User: The target is large ribosomal subunit protein bL17 from Rhodospirillum rubrum: MRHGMSGRKLNRTSSHRKAMFANMAASLLKHEQIKTTLPKAKDLRPIAEKLITLGKGGTLHDRRQAHAILRDDAVVAKLFAVLGPRYKDRQGGYSRILKAGFRYGDAAPMAVIELVDRDPAAKGLDSGPTAEANDDDSEE

The starting minibinder is: GKLPGETDEERKERELKEATDMFLKLFNAVLKLYKAESSSKEREPLIEEMKILYEYYKKDVEKALQ

Computed backbone of the complex, before any changes:
Amino acid sequence: MRHGMSGRKLNRTSSHRKAMFANMAASLLKHEQIKTTLPKAKDLRPIAEKLITLGKGGTLHDRRQAHAILRDDAVVAKLFAVLGPRYKDRQGGYSRILKAGFRYGDAAPMAVIELVDRDPAAKGLDSGPTAEANDDDSEE
Amino acid sequence: GKLPGETDEERKERELKEATDMFLKLFNAVLKLYKAESSSKEREPLIEEMKILYEYYKKDVEKALQ
């Protein structure tokens, strides 16, 4: 049962994993499109969609809960002021994952995760994954 | 409701502080974004969010004072 991390970062404290996904969720909501590994995109998607559901609800409890997850004042403000109203009439499915080939070096499967009906101006022009959105993969 | 051993006045004071602390936390987060934003169009939803937070705060205060 002892944690046996054989030189890998798996099974770091839940605080580190929680912070990583908070940063990725904040980037996704801020830029509305980010690039990450496919497994991380799949793990991020339910978190991001829960946050958008909170933004649609708009109650004080929802705002408190979203802030506890994101810990990013500006992104929470955008979530409730902009994203919640945008998805008010949509029942789930606020995001999609697009496969994006493989990363050099370790051949990690890559993906783009983006909001459905995203605002292209959130990252400038339409569409590409952002070069800066991958806080979770730290620069080499 | 009241906590064990708490008077009605102590409950009101506690609930009012809790409502005020929560409101200020959320409101200041939106206000910070508003101050950083220069576009009138992008400021408008932030103003609306501040109004919504204030309406929730008023309801919390009314409830606490009952």
């Amino acid at each position: 049962m002892r944690h046996g991390m054989s030189g890998r970062k798996l099974n770091r404290t839940s605080s580190h994993r929680k912070a990583m996904f908070a940063n990725m969720a904040a980037s996704l909501l801020k830029h509305e499109q980010i690039k990450t590994t496919l497994p991380k995109a799949k793990d991020l998607r339910p978190i991001a969609e829960k946050l958008i559901t909170l933004g649609k609800g708009g109650t004080l409890h929802d705002r408190r809960q979203a802030h506890a997850i994101l810990r990013d004042d500006a992104v929470v403000a955008k979530l409730f002021a902009v994203l919640g109203p945008r998805y008010k009439d949509r029942q789930g499915g606020y995001s999609r994952i697009l496969k994006a080939g493989f990363r050099y070096g370790d051949a990690a499967p890559m993906a783009v995760i983006e909001l459905v009906d995203r605002d292209p101006a959130a990252k400038g022009l339409d569409s590409g994954p952002t070069a800066e959105a991958n806080d979770d993969d730290s620069e080499e | 409701g009241k906590l064990p051993g708490e008077t009605d006045e102590e409950r009101k004071e506690r609930e009012l502080k809790e409502a005020t602390d929560m409101f200020l936390k959320l409101f200041n987060a939106v206000l910070k974004l508003y101050k950083a934003e220069s576009s009138s169009k992008e400021r408008e939803p932030l103003i609306e969010e501040m109004k919504i937070l204030y309406e929730y705060y008023k309801k919390d205060v009314e409830k606490a004072l009952q």

Expert: All structures and binding effects here are computed estimates, untested by experiment.

User: What is your verdict on the binder mutations Glu49Asp + Leu53Lys: a help, a hindrance, or neither?

Expert: A predicted hindrance. These second-helix mutations shorten an acidic side chain and replace a hydrophobic one with a charge. Neither the start nor this candidate has a reliable pose on the target, so contacts cannot explain the decline.

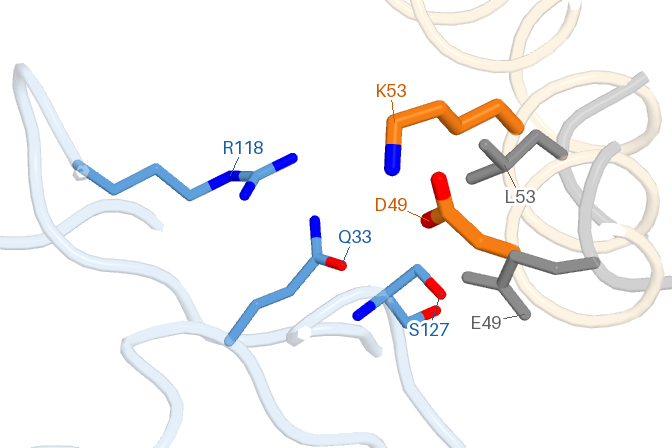
Glu49Asp + Leu53Lys near target Gln33, Arg118 and Ser127, with the old binder overlaid on the new pose (old side chains gray, new orange, target residues blue). These views use one predicted model apiece and draw its polar contacts as dashes; the text follows the consensus of the predictions, so the two can differ.

User: Is the Met22Leu + Tyr56His variant a stronger binder?

Expert: No, it is predicted to be weaker. The first helix gains a branched side chain and the second a smaller ring, but the binder's placement stays uncertain.

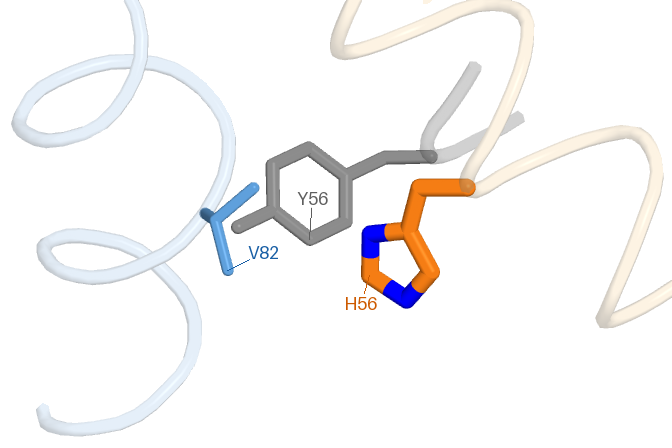
Tyr56His near target Val82, with the old binder overlaid on the new pose.

User: Is Met22Leu + Leu26Ile + Ala29Phe going to bind worse?

Expert: Yes, worse in the prediction. Reshaping these hydrophobic first-helix residues produces no dependable interface, leaving the cause unclear.

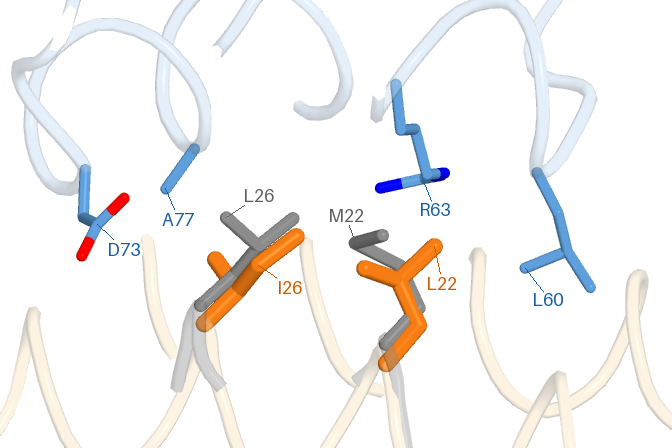
Met22Leu + Leu26Ile with target Leu60, Arg63, Asp73 and Ala77, the old binder overlaid on the new pose.

User: Does Ala29Tyr + Val30Tyr + Tyr56Trp help, hinder, or neither?

Expert: It is expected to hinder. Larger aromatic side chains on both helices still give no settled pose, and the start remains the best design so far.

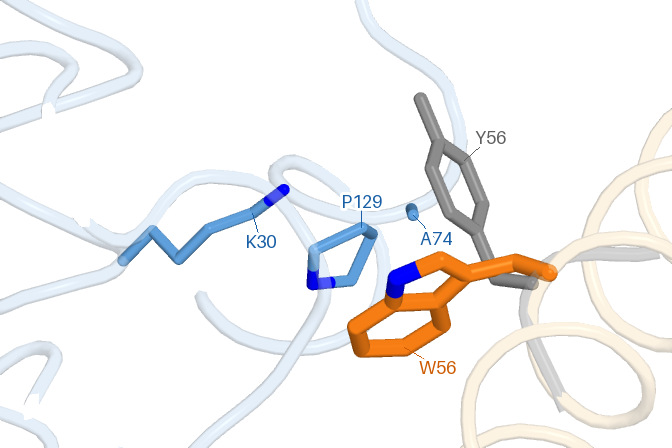
Tyr56Trp with target Lys30, Ala74 and Pro129, the old binder overlaid on the new pose.

User: Does Glu18Met + Leu46Tyr make a stronger binder?

Expert: Yes, it is predicted to be far stronger, and a defined pose emerges. Tyr46, on the binder's second helix, lies against target Ala81 and Val82, small nonpolar residues that plausibly suit a broad ring. Met18, on the first helix, makes no consistent target contact, though its contribution cannot be separated out. Both mutations carry forward into the best design so far.

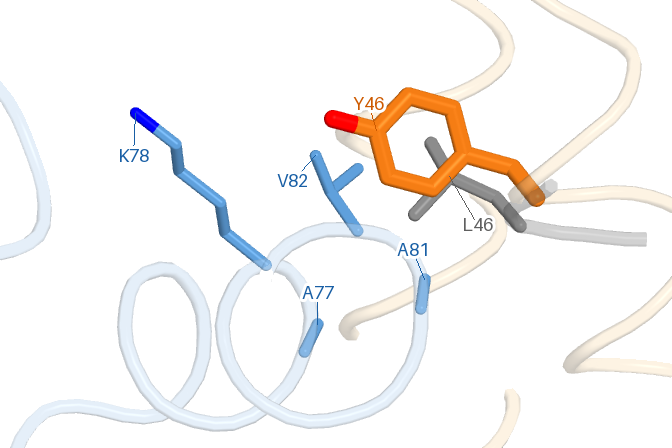
Leu46Tyr with target Ala77, Lys78, Ala81 and Val82.

User: Will Leu26Lys + Val30Glu bind worse than that design?

Expert: Yes, far worse by prediction. On the binder's first helix, Leu26 rests against target Arg63 and Val30 against target Ala77. With both charged, the pose becomes uncertain. Lysine may repel the arginine, and burying glutamate against alanine would probably be costly.

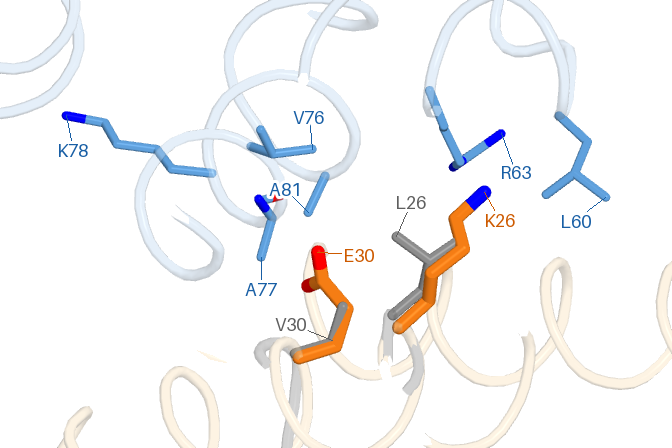
Leu26Lys + Val30Glu overlaid on the earlier pose, with target Leu60, Arg63, Val76, Ala77, Lys78 and Ala81.

User: What about Lys25Phe + Val30Leu + Tyr46Trp: help, hindrance, or neither?

Expert: A large predicted hindrance, with no reliable pose left. Binder Lys25, in the first helix, lies along target His67 and Asp73, a polar setting for phenylalanine. The other mutations enlarge side chains already touching target Ala77, Ala81 and Val82, so crowding is also possible.

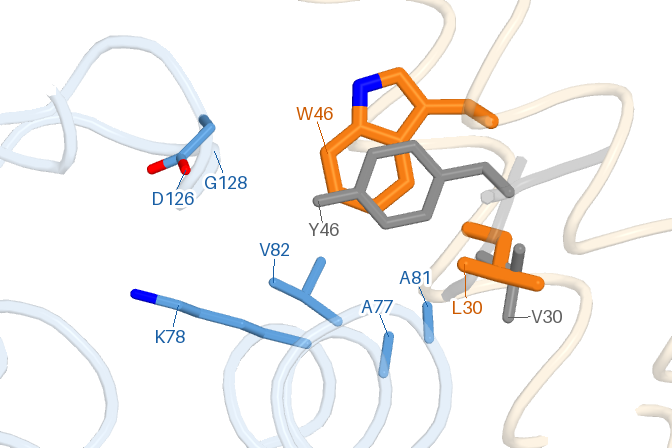
Tyr46Trp + Val30Leu with target Ala77, Lys78, Ala81, Val82, Asp126 and Gly128.

User: Is Met22Arg + Ala29His + Tyr46His a stronger binder?

Expert: No, it is computed to be much weaker, and its placement is unresolved. On the binder's first helix, Met22 touches target Arg64, which another arginine could repel, while Ala29 sits against target Asp73, perhaps with little room for a ring. Histidine at binder position 46 also offers target Ala81 and Val82 less nonpolar surface.

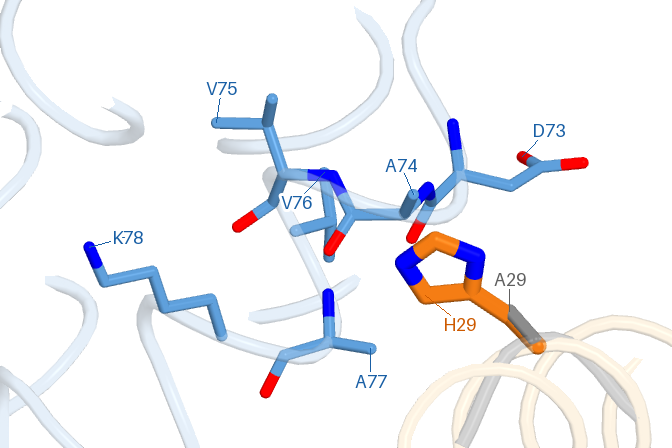
Ala29His overlaid on the earlier pose, with target Asp73, Ala74, Val75, Val76, Ala77 and Lys78.

User: Is Lys17Arg + Arg43Lys going to bind worse?

Expert: No, about equally in the prediction. These binder positions, one on each helix, keep their positive charge and make no lasting target contact before or after. Neither mutation is kept.

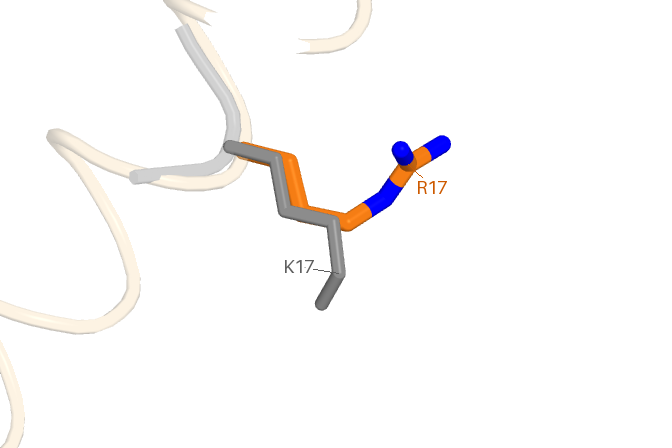
Lys17Arg, with no target residue near enough to draw.

User: What is your verdict on Glu49Phe + Asp60Ser?

Expert: A large hindrance is predicted. Binder Glu49 forms a salt bridge with target Arg63 and leans on Phe80 and Ala81, while binder Asp60, farther along the second helix, grazes target Leu60. Removing both acids leaves no dependable pose. A rigid ring may fit poorly at position 49, or this arginine-bearing surface may need some opposing charge.

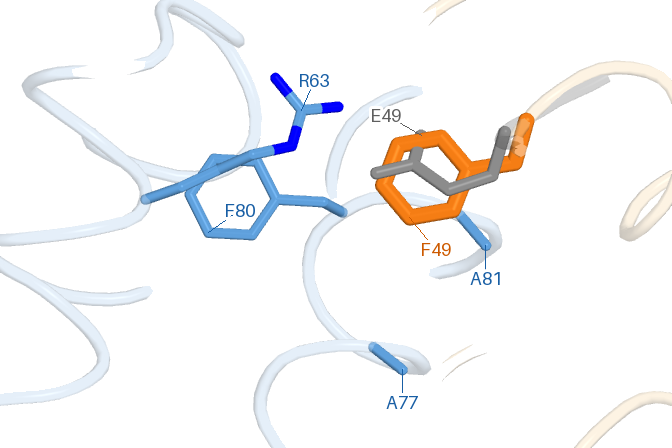
Glu49Phe overlaid on the earlier pose, with target Arg63, Ala77, Phe80 and Ala81.

User: Does Leu26Phe + Asp60Phe bind more strongly?

Expert: No, predicted binding is far weaker and the pose is lost. Phenylalanine keeps binder position 26 hydrophobic but may be too bulky against target Arg63. The second ring replaces an acid at the interface's edge, so either could be responsible.

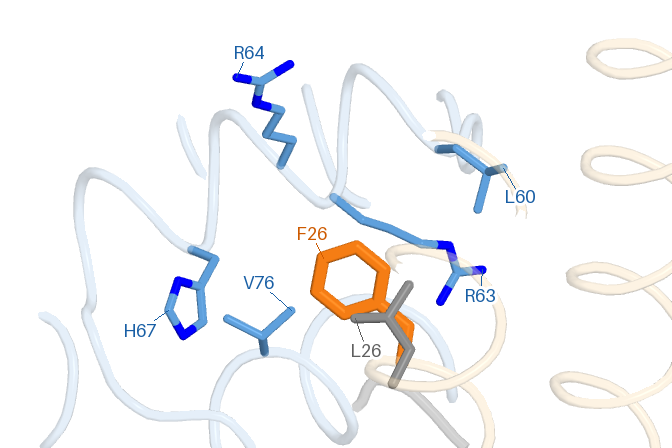
Leu26Phe with target Leu60, Arg63, Arg64, His67 and Val76.

User: Will Leu26Arg + Leu53Ser bind worse?

Expert: Yes, it is expected to be much worse. Both binder leucines, from opposite helices, rest against target Arg63, whose long hydrocarbon stem can support nonpolar packing. A like charge and a short polar group probably undo that support, and no clear pose survives.

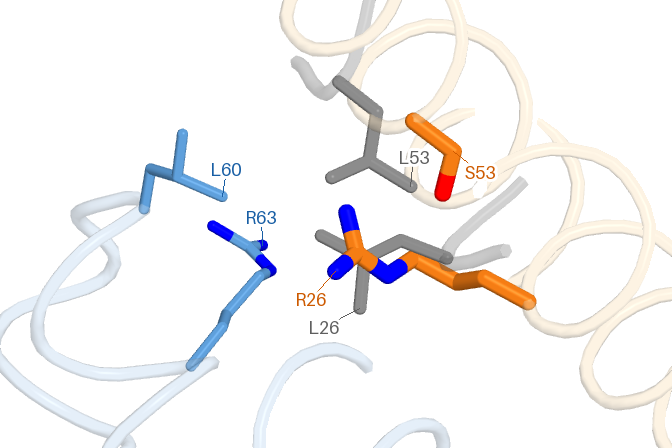
Leu26Arg + Leu53Ser with target Leu60 and Arg63.

User: Is Leu33Ile + Tyr46Phe a help, a hindrance, or neither?

Expert: A major predicted hindrance. Binder Leu33, in the first helix, covers target Ala74, Ala77 and Lys78, and isoleucine branches closer to the backbone. Phenylalanine keeps the ring that meets target Ala81 and Val82 but drops its hydroxyl. The contacts do not explain why such modest changes leave the pose undefined.

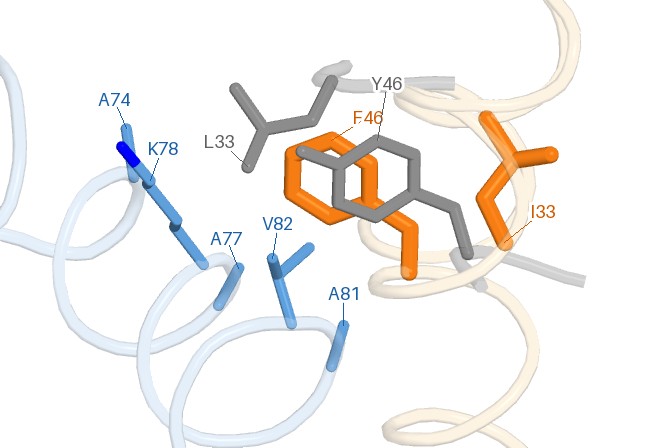
Leu33Ile + Tyr46Phe overlaid on the earlier pose, with target Ala74, Ala77, Lys78, Ala81 and Val82.

User: Is the Leu26His + Ile52Met variant stronger?

Expert: No, it is modeled as far weaker, without a settled pose. Binder Ile52, on the second helix, only brushes target Arg63. A polar ring replacing Leu26 against that same arginine seems the likelier problem, although the two are not isolated.

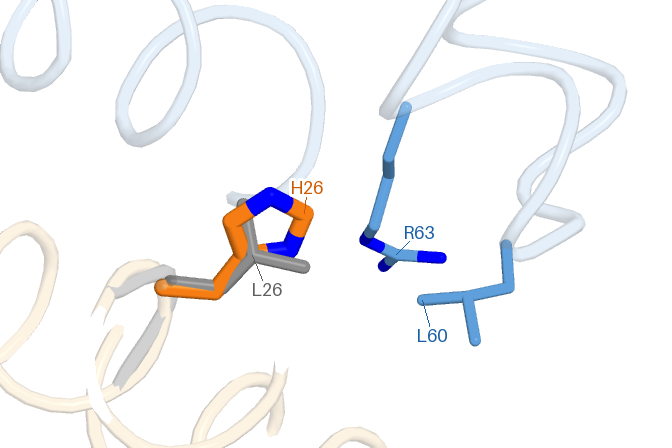
Leu26His overlaid on the earlier pose, with target Leu60 and Arg63.

User: Is Ala29Phe + Leu33Lys going to bind worse?

Expert: Yes, far worse in the prediction, and the placement becomes unreliable. Phenylalanine may crowd target Asp73 where the binder's alanine fits closely. Lysine brings a charge to the target's Ala74 and Ala77 patch, beside the already positive Lys78.

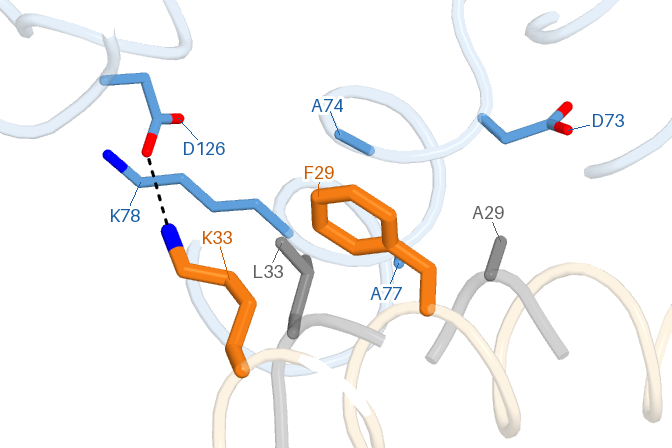
Ala29Phe + Leu33Lys with target Asp73, Ala74, Ala77, Lys78 and Asp126.

User: Does Leu26Gln + Ala29Val help, hinder, or neither?

Expert: It is predicted to hinder greatly, leaving no firm pose. Glutamine is near leucine's size but polar, so it may pack poorly against target Arg63. Valine adds branching next to target Asp73, where even a little bulk could interfere.

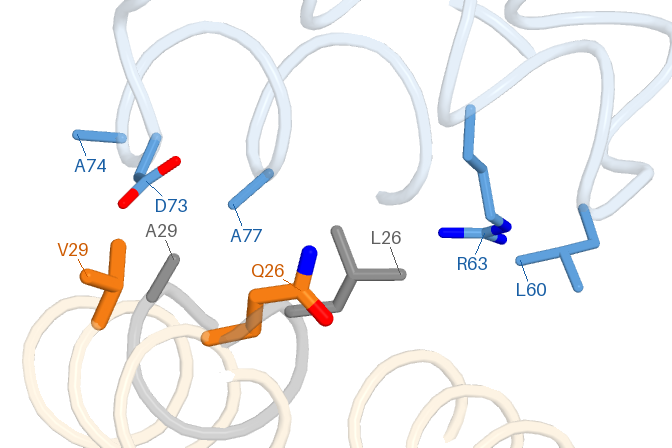
Ala29Val + Leu26Gln with target Leu60, Arg63, Asp73, Ala74 and Ala77.

User: Is Arg43Lys + Glu49Met + Tyr56Met a stronger binder?

Expert: Yes, it is predicted to be far stronger, with a shifted pose. Binder position 49 gives up its salt bridge to target Arg63 and its contact with Phe80; as methionine, it spreads over Ala77, Lys78, Ala81 and Val82. Binder Tyr56 had hydrogen-bonded to the target's Gly58 backbone and touched Thr59 and Leu60, whereas Met56 lies against Arg63 and Phe80.

Binder Met18 now reaches target Arg64, and binder Met22 gains target Leu60 and Arg63. Meanwhile, binder Val30 and Leu33 leave target Ala77, and Leu33 also leaves Lys78. Lys43 stays out of steady contact, so the flexible methionines probably drive the gain, though neither is isolated. All three mutations join the best design so far.

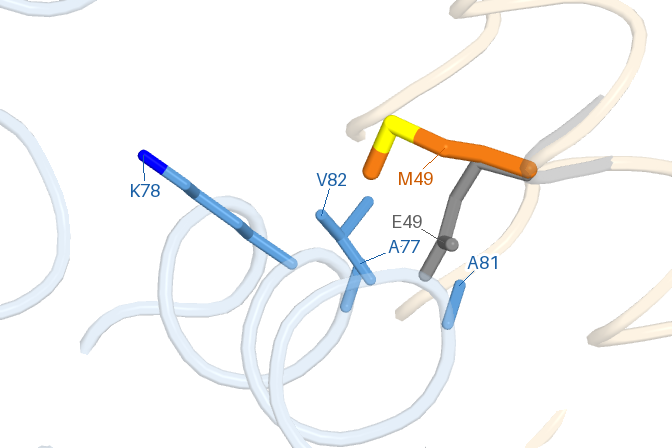
Glu49Met with target Ala77, Lys78, Ala81 and Val82, the old binder overlaid on the new pose.

User: Will Met18Glu + Lys25Ile bind worse?

Expert: No, predicted binding is about equal. Binder Glu18 keeps methionine's contact with target Arg64 and adds a salt bridge. Binder Ile25 still touches target Asp73 but loses lysine's contact with His67. The effects may cancel, or both may be small. Neither mutation is kept.

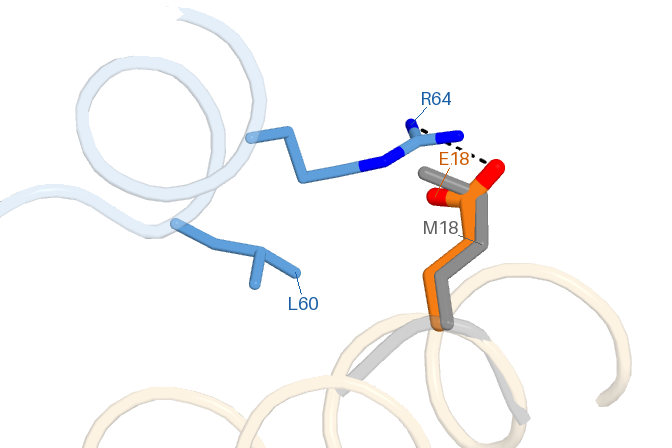
Met18Glu with target Leu60 and Arg64.

User: Which design comes out best overall?

Expert: The one carrying Glu18Met + Arg43Lys + Leu46Tyr + Glu49Met + Tyr56Met, which has a confidently modeled interface and far better predicted binding than the start: GKLPGETDEERKERELKMATDMFLKLFNAVLKLYKAESSSKEKEPYIEMMKILYEMYKKDVEKALQ

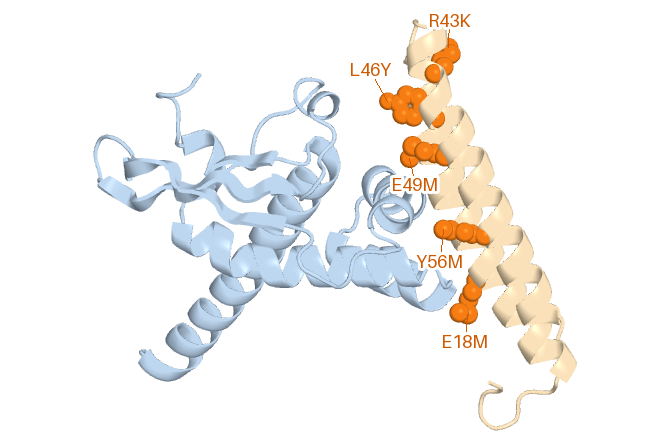
The final complex, with the target pale blue, the binder pale orange and side chains that differ from the start as orange spheres.

User: What does this target want from a binder?

Expert: The predictions favor largely nonpolar packing across the target's helical surface from Leu60 to Val82. On the binder's first helix, that means flexible Met22 against target Leu60, Arg63, Arg64 and His67, Leu26 against Arg63, Asp73, Val76 and Ala77, and small Ala29 against Asp73 and Ala74. Binder positions 18 and 25, beside target Arg64 and Asp73 respectively, appear more tolerant.

On the second helix, the models favor methionine at 49 over the target's Ala77 to Val82 patch and at 56 against Arg63 and Phe80. Binder Ile52 touches target Ala81, and binder Asp60 supplies a salt bridge to target Arg63. Tyr46 accompanies the first defined pose but is not among the final contacts.

The predictions argue against charged, polar or aromatic replacements for binder Leu26, anything larger than alanine at 29, and added positive charge facing the target's arginines. Because every candidate combines mutations, these preferences remain inferences about individual positions.